Antibody substitutions against a cyanobacterial plasmid stabilization system protein

The target is a plasmid stabilization system protein from Cyanophyceae: MEVQFSKRAVRFLKKQDAKTADRIRQKILQLQSMLEVEGVIPFNELDIKKLKGQWDGYFRLRIGQIRVIFTVVAGEIEVLLIYDIDVRGSVYE

The starting antibody Fv, numbered sequentially along each chain, is: VH: QVQLLESGAELARPGASVKLSCKASGYTFTSYFMQWVRQRPGQGLEWIGAINPKSGGARYSQKFKGKATLTADTSSSTASMQLSSLASEDSAVYYCARNLVKDGYWGQGTSVTVSS VL: DIQMTQSPSSLSASLGGKVTITCKANQDISVAFAWYQHKPGKGPRLLIYYADDLESGISSRFSGSGSGRDYSFSISNLEPEDAATYYCLQFQKGRFTFGGGTKLEIK

A model of the two together, with the target as the first chain:
């Protein structure tokens, strides 16, 4: 199982200090490992919610104030967006 | 193509043990838990437990602790369940499955009959 | 352990009708939740995953909803082939629990 990052997600990670970026990467690796082995998104273990509306088919992983928006397509994790909740308004557009 | 092929029907006496097998093909055996489920005649589905083939670590429903023992042999891509101290209430169809919530793959089932 | 109460245990309905089946957990659970169809002589068939997503190849006559403790499953435009036993299934902390099942008869 592979993880794909959007250009926006890569840019967000590059703006973070090394400790924060590593924490985000480790959580995404934990998601990848658990999803592959269990065959089930670990909603409670990793604080993941299923999104609705215009985000139908997407999920949100919470890491403190950081949010990772992802989906699972063809057995791969696709990370669409990573953001800090202190950045108001435009995240869900 | 994912396939789970279960061993043949078993007939056992009360107090005996049987070992059921589930041979996997079409995917990386060590990358997924193997699940075990049973259905007694006229009863619903019951989750028994799961095994991680890579580590050999198993999880059990509380009801089946001491009844079921799960193992996996990575060289043959085969998961096994031993049922011990068999009683008439252990007569059931036993399934192996790879995933239960999404993209589920199930074996055909193994019938176990315990008769006194 | 999580306990699932599935209701009703059996029901009978007419062709072209609609039925709704419910499962209630004894505590809050995640949307790692599925609905299965099981017919005599066949293996269980997954219909709905993650509470409300349709499995590939499954008719949109089947639907699911719910969160927390309360989950529902519906079949619309009932067909003769819908006669089966239906089960909810939940996953939490590496453990699965099936509901008690609902036997659906088409009259």
């Amino acid at each position: 199982m592979e993880v794909q990052f959007s250009k926006r997600a890569v840019r967000f990670l590059k703006k973070q200090d090394a400790k924060t970026a590593d924490r985000i990467r480790q959580k995404i690796l934990q998601l990848q490992s658990m999803l592959e082995v269990e065959g089930v998104i670990p909603f409670n273990e990793l604080d993941i919610k299923k999104l609705k509306g215009q985000w139908d088919g997407y999920f949100r992983l919470r890491i403190g104030q950081i949010r990772v928006i992802f989906t699972v397509v063809a057995g791969e994790i696709e990370v669409l967006l990573i953001y800090d909740i202190d950045v108001r308004g435009s995240v869900y557009e | 193509q994912v396939q789970l092929l279960e061993s043949g029907a078993e007939l056992a006496r009360p107090g005996a043990s049987v070992k059921l097998s589930c041979k996997a093909s079409g995917y990386t055996f060590t990358s997924y838990f193997m699940q075990w489920v049973r259905q007694r005649p006229g009863q619903g589905l019951e989750w028994i437990g799961a095994i991680n083939p890579k580590s050999g670590g198993a999880r059990y429903s509380q009801k089946f602790k001491g009844k079921a023992t799960l193992t996996a042999d990575t060289s043959s891509s085969t998961a096994s369940m031993q049922l011990s101290s068999l009683a008439s209430e252990d007569s059931a169809v036993y399934y192996c499955a790879r995933n239960l919530v999404k993209d589920g793959y199930w074996g055909q089932g193994t019938s176990v009959t315990v008769s006194s | 352990d999580i306990q699932m109460t599935q209701s009703p245990s059996s029901l009978s309905a007419s062709l072209g009708g609609k039925v709704t089946i419910t499962c209630k957990a004894n505590q809050d659970i995640s949307v790692a939740f599925a609905w299965y169809q099981h017919k005599p002589g066949k293996g269980p068939r997954l219909l709905i995953y993650y509470a409300d997503d349709l499995e590939s190849g499954i008719s949109s006559r089947f639907s699911g909803s719910g969160s927390g403790r309360d989950y529902s499953f519906s079949i619309s435009n009932l067909e003769p082939e819908d006669a089966a036993t239906y089960y909810c299934l939940q996953f939490q902390k590496g453990r699965f629990t099936f509901g008690g099942g609902t036997k659906l008869e088409i009259k």

All structures and binding effects here are predictions from scoring modelled interfaces, not measurements.

Our first trial pairs VH p.Val101Thr with VL p.Gln92Gly, and is predicted to weaken binding greatly against the starting design, our initial reference. VH Val101 in CDR-H3 packs on target Val40, while VL Gln92 in CDR-L3 grazes target Asn44 and Glu45. Threonine adds polarity and glycine removes a side chain, but the variant has no reliable pose to show which matters.

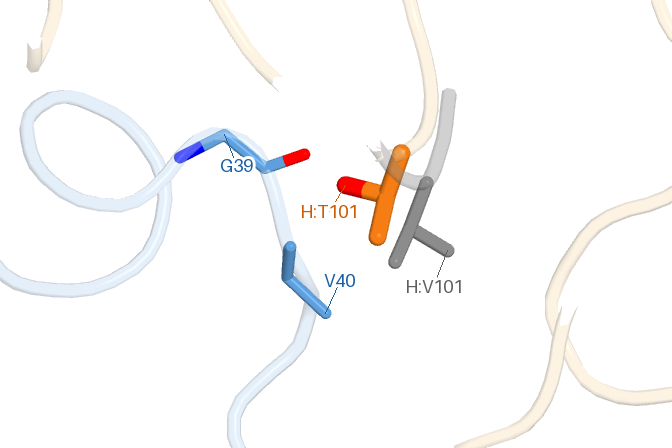
VH p.Val101Thr is overlaid on the reference pose near target Gly39 and Val40, with the old side chain gray, the new one orange and target residues blue. Throughout, dashed lines are the polar contacts of just the one model drawn; the text counts only contacts that most of the models share.

Next come VH p.Asn99Gly and VL p.Phe91Leu, a pair far less likely to bind, by the model. VH Asn99 in CDR-H3 only brushes target Glu38 and Gly39, and VL Phe91 in CDR-L3 rests on target Glu38 and Val40. Both side chains shrink, but with no dependable pose we cannot blame either alone.

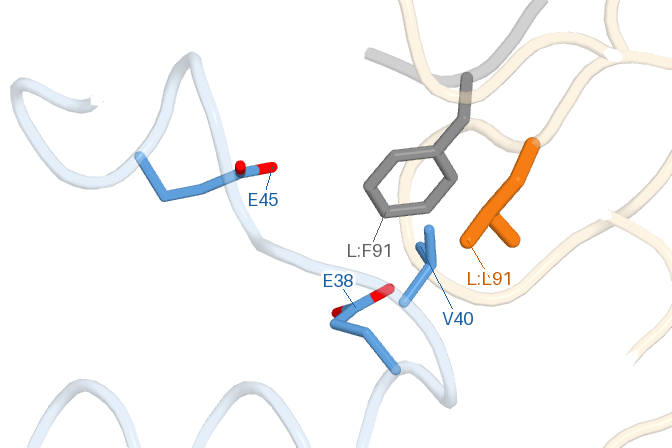
VL p.Phe91Leu is shown with target Glu38, Val40 and Glu45.

Combining VH p.Arg59Leu with VL p.Tyr50Phe is computed to be highly unfavorable. VH Arg59 in CDR-H2 forms a salt bridge with target Glu38. VL Tyr50 in CDR-L2 lies against target Ile41, Phe43 and Phe59 and hydrogen-bonds to the Ile41 backbone. The substitutions remove a charge and a hydroxyl, either of which might explain why no convincing pose emerges.

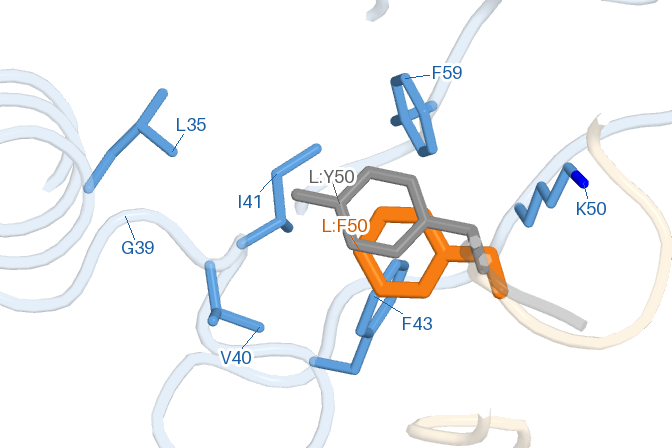
VL p.Tyr50Phe is overlaid on the reference pose among target Ile41, Phe43, Lys50 and Phe59.

The fourth trial brings together VL p.Phe33Val, p.Gln92Glu and p.Lys93Arg, and is predicted to strengthen binding. VL Glu92 now packs on and hydrogen-bonds to target Asn44, though it sits near the like charge of target Glu45. VL Lys93 reached target Glu45 through its own backbone, whereas arginine packs against that residue and forms a salt bridge. VL position 33 in CDR-L1 has no steady contact either way.

The pose also shifts. VH Phe33 trades its backbone hydrogen bond to target Val37 for packing on target Glu36 and Gly39, and VH Asn52 gains a hydrogen bond to the target Glu36 backbone. VH Arg59 loses its salt bridge, and VH Val101 leaves target Val40. The firmer CDR-L3 contacts plausibly outweigh these losses, and all three substitutions enter the reference.

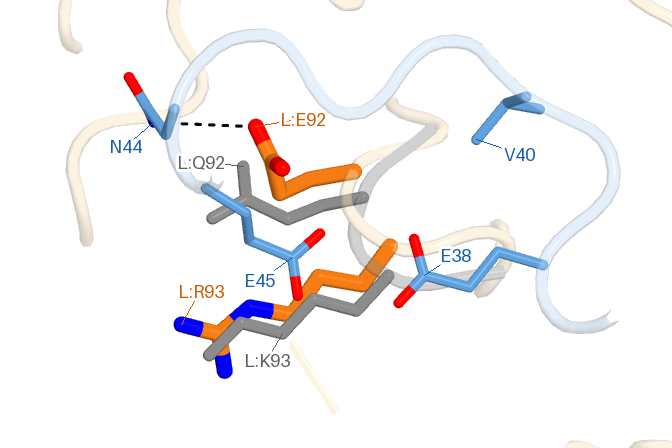
VL p.Lys93Arg and p.Gln92Glu are shown near target Asn44 and Glu45, with the old binder overlaid on the new pose.

With VL p.Tyr50His and p.Gly94Asp, the design is far inferior by the score and cannot be placed reliably. VL Tyr50 now packs on target Phe43, Lys50 and Phe59, which a smaller, more polar ring may cover poorly. VL Gly94 in CDR-L3 skims target Glu38 and Val40, so aspartate could also bring repulsion.

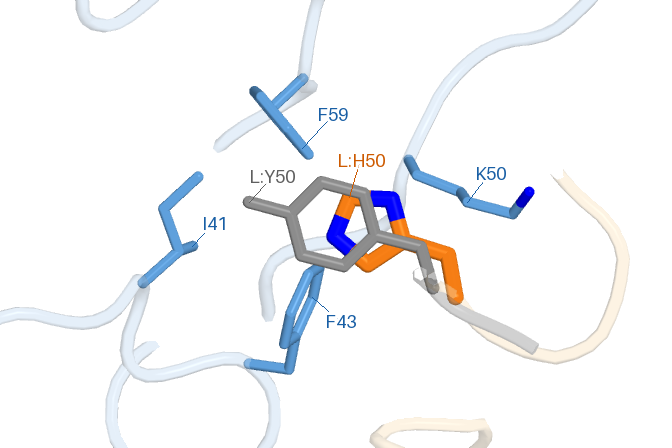
VL p.Tyr50His is overlaid on the reference pose beside target Phe43, Lys50 and Phe59.

Trial six, VL p.Asp52Thr with p.Arg93Lys, is predicted to diminish binding sharply. VL Asp52 in CDR-L2 bridges to target Lys50 and Lys52, which neutral threonine cannot do. Lysine at VL position 93 keeps the charge but may not reproduce arginine's fit against target Glu45. No trustworthy pose is available to separate these effects.

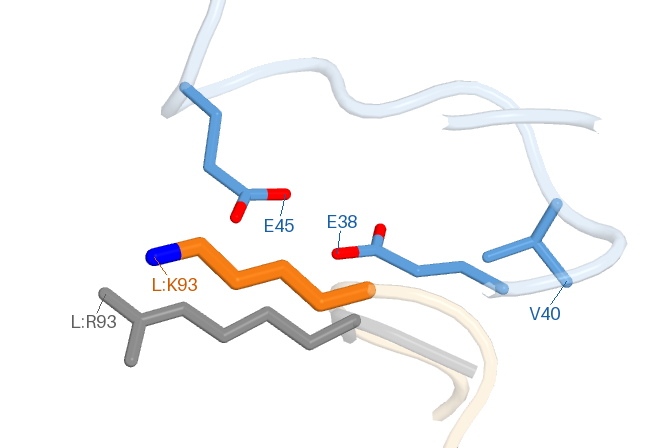
VL p.Arg93Lys is overlaid on the reference pose near target Glu38, Val40 and Glu45.

Now take VH p.Gly104Ala with VL p.Phe91Leu and p.Arg95Pro, which together are computed to be favorable. VL Leu91 packs on target Val40 as phenylalanine did, so leucine is acceptable in this setting. The other two positions, in CDR-H3 and CDR-L3, make no steady contact, though alanine and proline may stiffen their loops.

Nearby, VL Ala32 gains packing on target Phe43. VL Glu92 gives up a hydrogen bond to target Asn44 and moves away from target Glu45, gaining packing on target Pro42 and a hydrogen bond to the target Phe43 backbone. VH Arg59 loses its packing on target Glu38. We carry all three substitutions forward without crediting any one.

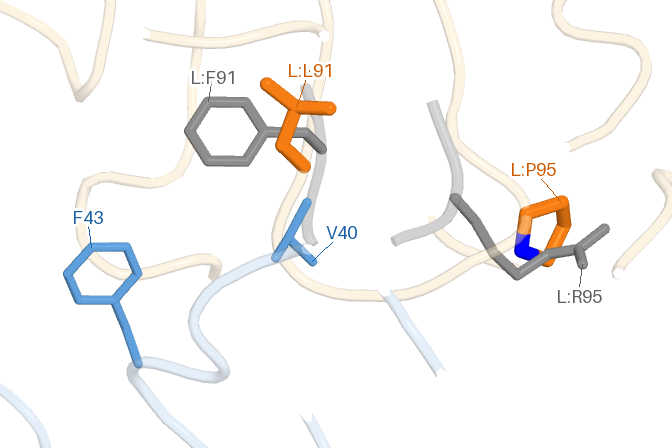
VL p.Phe91Leu and p.Arg95Pro are shown with target Val40 and Phe43.

In CDR-L1, VL p.Asp28Phe and p.Ser30Val make the design less likely to bind, by the model. VL Asp28 hydrogen-bonds to target Asn44 through both backbone and side chain, whereas phenylalanine hardly reaches it. VL Val30 keeps serine's packing on target Phe43 and adds Asn44. VH Ser31 gains hydrogen bonds to target residues 76 to 78, but VH Tyr32 leaves target Ala74, and VL Glu92 loses its new contacts with target Pro42 and Phe43. The polar losses along this loop probably outweigh the gains.

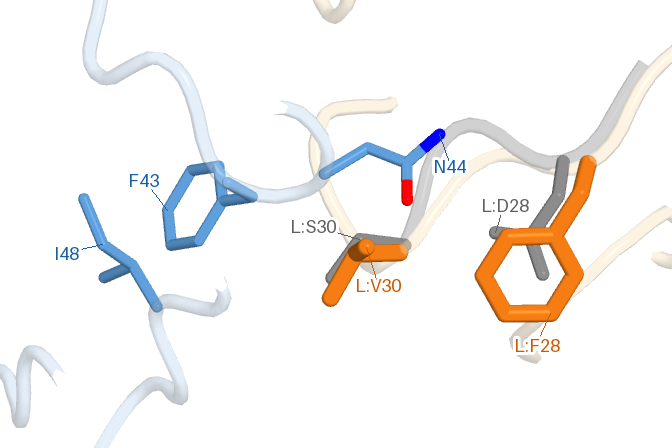
VL p.Ser30Val and p.Asp28Phe are shown near target Phe43, Asn44 and Ile48.

Trial nine joins VH p.Pro53Thr to VL p.Glu92Gly and is predicted to weaken binding greatly. VH position 53 in CDR-H2 has no steady contact before or after. VL Glu92 packs along target Pro42, Phe43 and Asn44 and hydrogen-bonds to the backbone of the last two, and glycine keeps none of this. VL Gly94 also loses a backbone hydrogen bond to target Glu38. New contacts between VL Tyr50 and target Ile41 apparently cannot compensate.

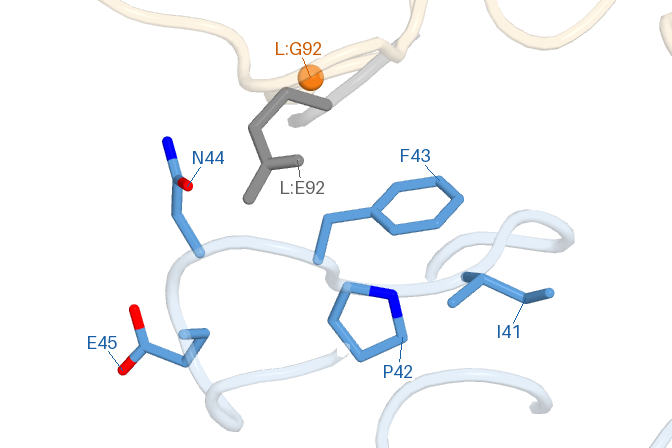
VL p.Glu92Gly is shown beside the target loop from Ile41 to Glu45.

Pairing VH p.Pro53Thr with VH p.Val101Thr is predicted to boost binding. Neither position holds a steady contact, with old or new side chain. VL Asp28 and Ser30 gain packing on target Asn44, while VL Asp28 loses a hydrogen bond there, VL Ala32 leaves target Phe43 and VH Tyr32 leaves target Ala74. These exchanges do not clearly explain the gain. Both threonines join the reference, and their acceptance points to glycine at VL position 92 as the likelier problem in trials one and nine.

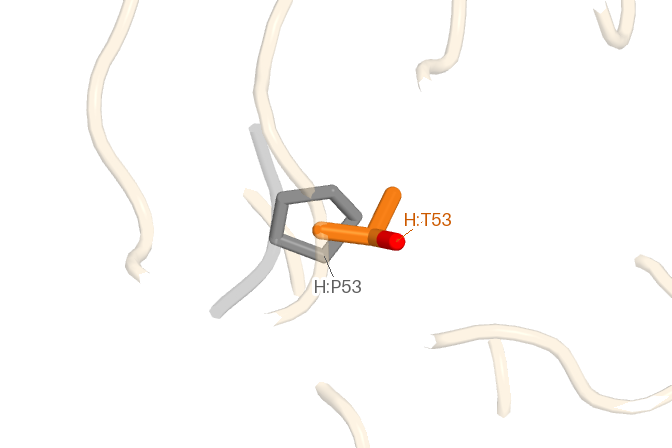
VH p.Pro53Thr is shown with no target residue close enough to draw.

For VH p.Asp103Gly with VL p.Glu92Leu, the result is far inferior by the score, with no credible pose. VH Asp103 in CDR-H3 has no steady contact, though it may support its loop. VL Glu92 by now hydrogen-bonds to the backbone of target Phe43, Asn44 and Glu45. Leucine offers bulk, but its side chain cannot accept hydrogen bonds.

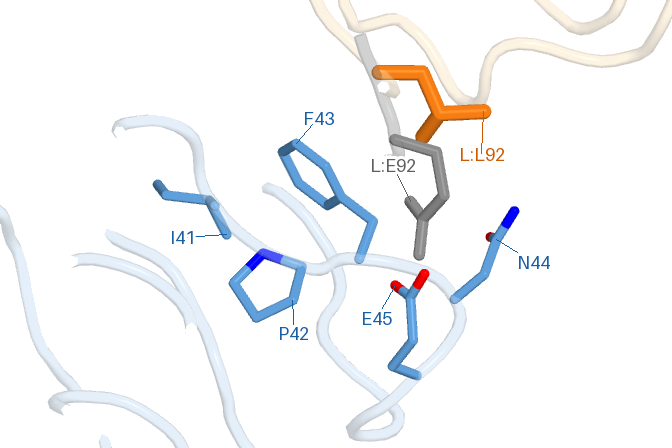
VL p.Glu92Leu is shown alongside target Pro42, Phe43, Asn44 and Glu45.

The set VL p.Ser30Arg, p.Glu92Asp and p.Gly94Tyr is computed to be strongly unfavorable. VL Ser30 sits against target Phe43 and Asn44, and VL Gly94 hydrogen-bonds through its backbone to target Glu38, so large replacements may crowd both sites. Aspartate keeps glutamate's charge with less reach. Lacking a reliable pose, we cannot choose among these explanations.

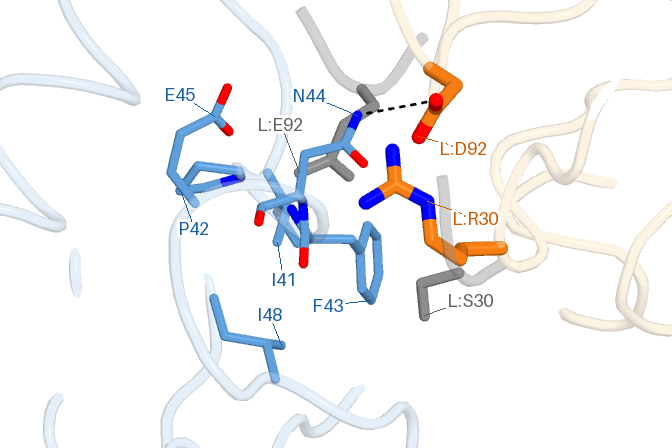
VL p.Glu92Asp and p.Ser30Arg are shown near target Pro42, Phe43, Asn44 and Glu45.

Trial thirteen combines VH p.Ser31Ala, VH p.Asn52Asp and VL p.Tyr50Asn, and is much less likely to bind, by the model. VH Ser31 in CDR-H1 and VH Asn52 in CDR-H2 hydrogen-bond to the backbone of target Ala74 and Glu36, respectively. Alanine lacks the hydroxyl, aspartate puts a negative charge near an acidic stretch, and VL Asn50 has no ring to lay against target Phe43 and Phe59. Any of these might account for the uncertain pose.

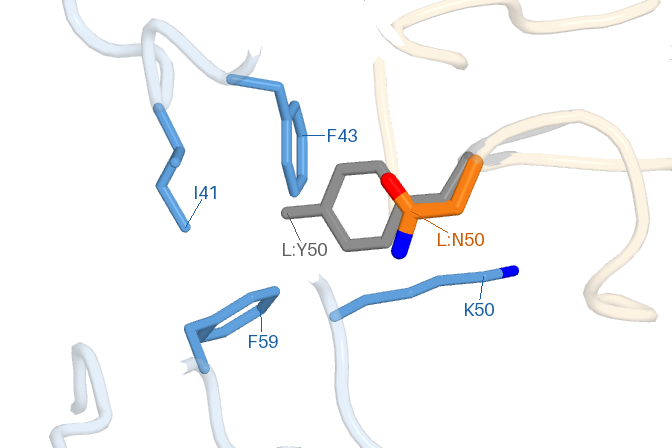
VL p.Tyr50Asn is overlaid on the reference pose beside target Phe43, Lys50 and Phe59.

Together, VL p.Tyr50Thr, p.Asp53Met and p.Arg93Gly are predicted to diminish binding severely. Besides the aromatic ring, they remove the salt bridges from VL Asp53 in CDR-L2 to target Lys50 and from VL Arg93 to target Glu45. Methionine would relieve a like-charge approach to target Asp56, but that seems insufficient, and the model finds no secure pose.

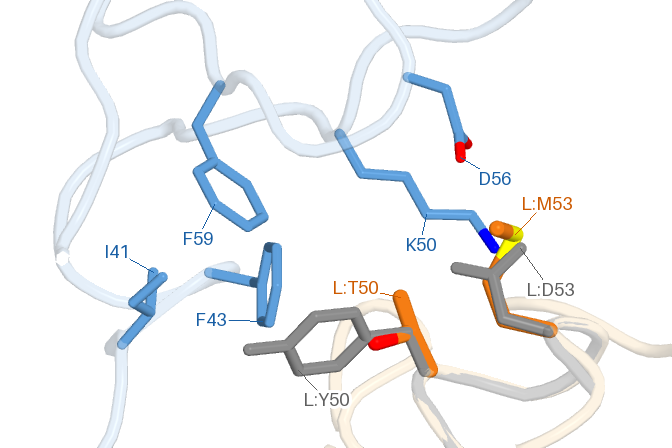
VL p.Tyr50Thr and p.Asp53Met are overlaid on the reference pose near target Phe43, Lys50, Asp56 and Phe59.

With VH p.Lys54Leu and VL p.Phe96Asn, we get a design far inferior by the score. VH position 54 in CDR-H2 just brushes target Met1 with either side chain. VL Phe96 in CDR-L3 packs on target Val40, which asparagine scarcely reaches. VL Leu91 loses that valine too, and VL Asp28 stops packing on target Asn44. Losing the hydrophobic cover of target Val40 is the likeliest cause.

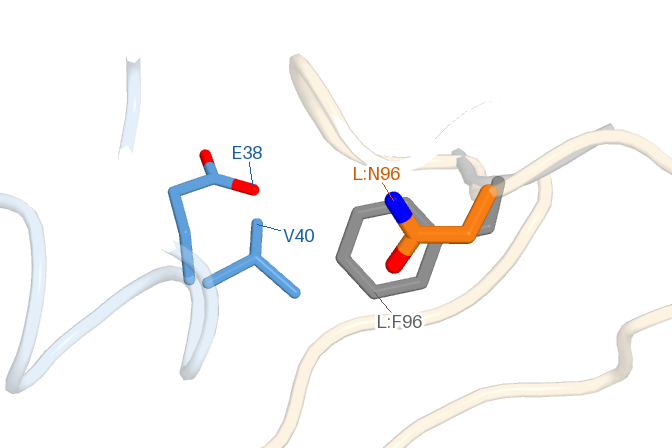
VL p.Phe96Asn is shown near target Glu38 and Val40.

Introducing VH p.Arg59Gly and VL p.Asp52Arg is predicted to weaken binding markedly, leaving no dependable pose. Glycine removes the side chain that now packs on target Val37. Arginine reverses the charge facing target Lys50 and Lys52, presumably turning two salt bridges into repulsion.

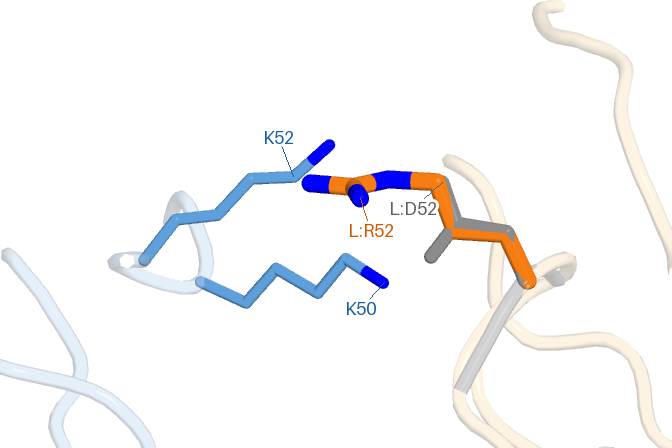
VL p.Asp52Arg is overlaid on the reference pose facing target Lys50 and Lys52.

The best design is therefore the reference from trial ten, far superior to the start by the score and with a confidently modelled interface. It carries VH p.Pro53Thr, p.Val101Thr and p.Gly104Ala, plus VL p.Phe33Val, p.Phe91Leu, p.Gln92Glu, p.Lys93Arg and p.Arg95Pro.

Its sequence is: VH: QVQLLESGAELARPGASVKLSCKASGYTFTSYFMQWVRQRPGQGLEWIGAINTKSGGARYSQKFKGKATLTADTSSSTASMQLSSLASEDSAVYYCARNLTKDAYWGQGTSVTVSS VL: DIQMTQSPSSLSASLGGKVTITCKANQDISVAVAWYQHKPGKGPRLLIYYADDLESGISSRFSGSGSGRDYSFSISNLEPEDAATYYCLQLERGPFTFGGGTKLEIK

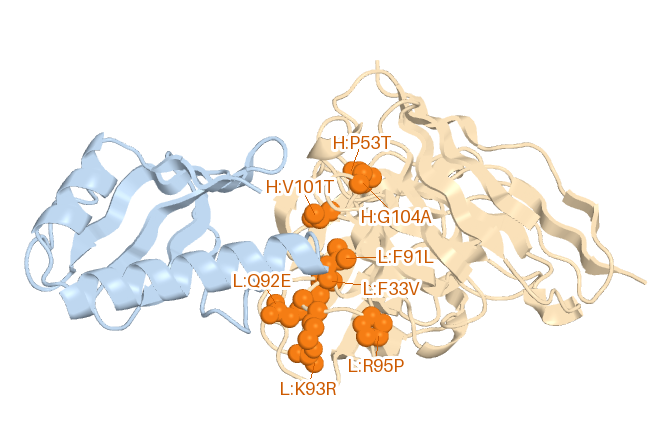
The final complex shows the target in pale blue, the binder in pale orange and side chains that differ from the start as orange spheres.

So what does this target want? Remembering that substitutions always came in groups, the predictions favor a VL grip on the target loop from Val40 to Glu45. That means glutamate at VL 92 for the loop's backbone, arginine at VL 93 for Glu45, hydrophobic residues at VL 91 and 96 for Val40, and aspartate at VL 28 for Asn44. They also favor tyrosine at VL 50 against target Phe43 and Phe59, with aspartates at VL 52 and 53 facing the target's lysines. In VH, Phe33 and Arg59 cover the helix end around target Val37, while Ser31 and Asn52 supply hydrogen bonds to the target backbone.

The predictions argue against replacing VL Tyr50, shortening VL Glu92 or making it nonpolar, removing the CDR-L2 acids, putting a polar residue at VL 96, or enlarging VL Ser30 and Gly94.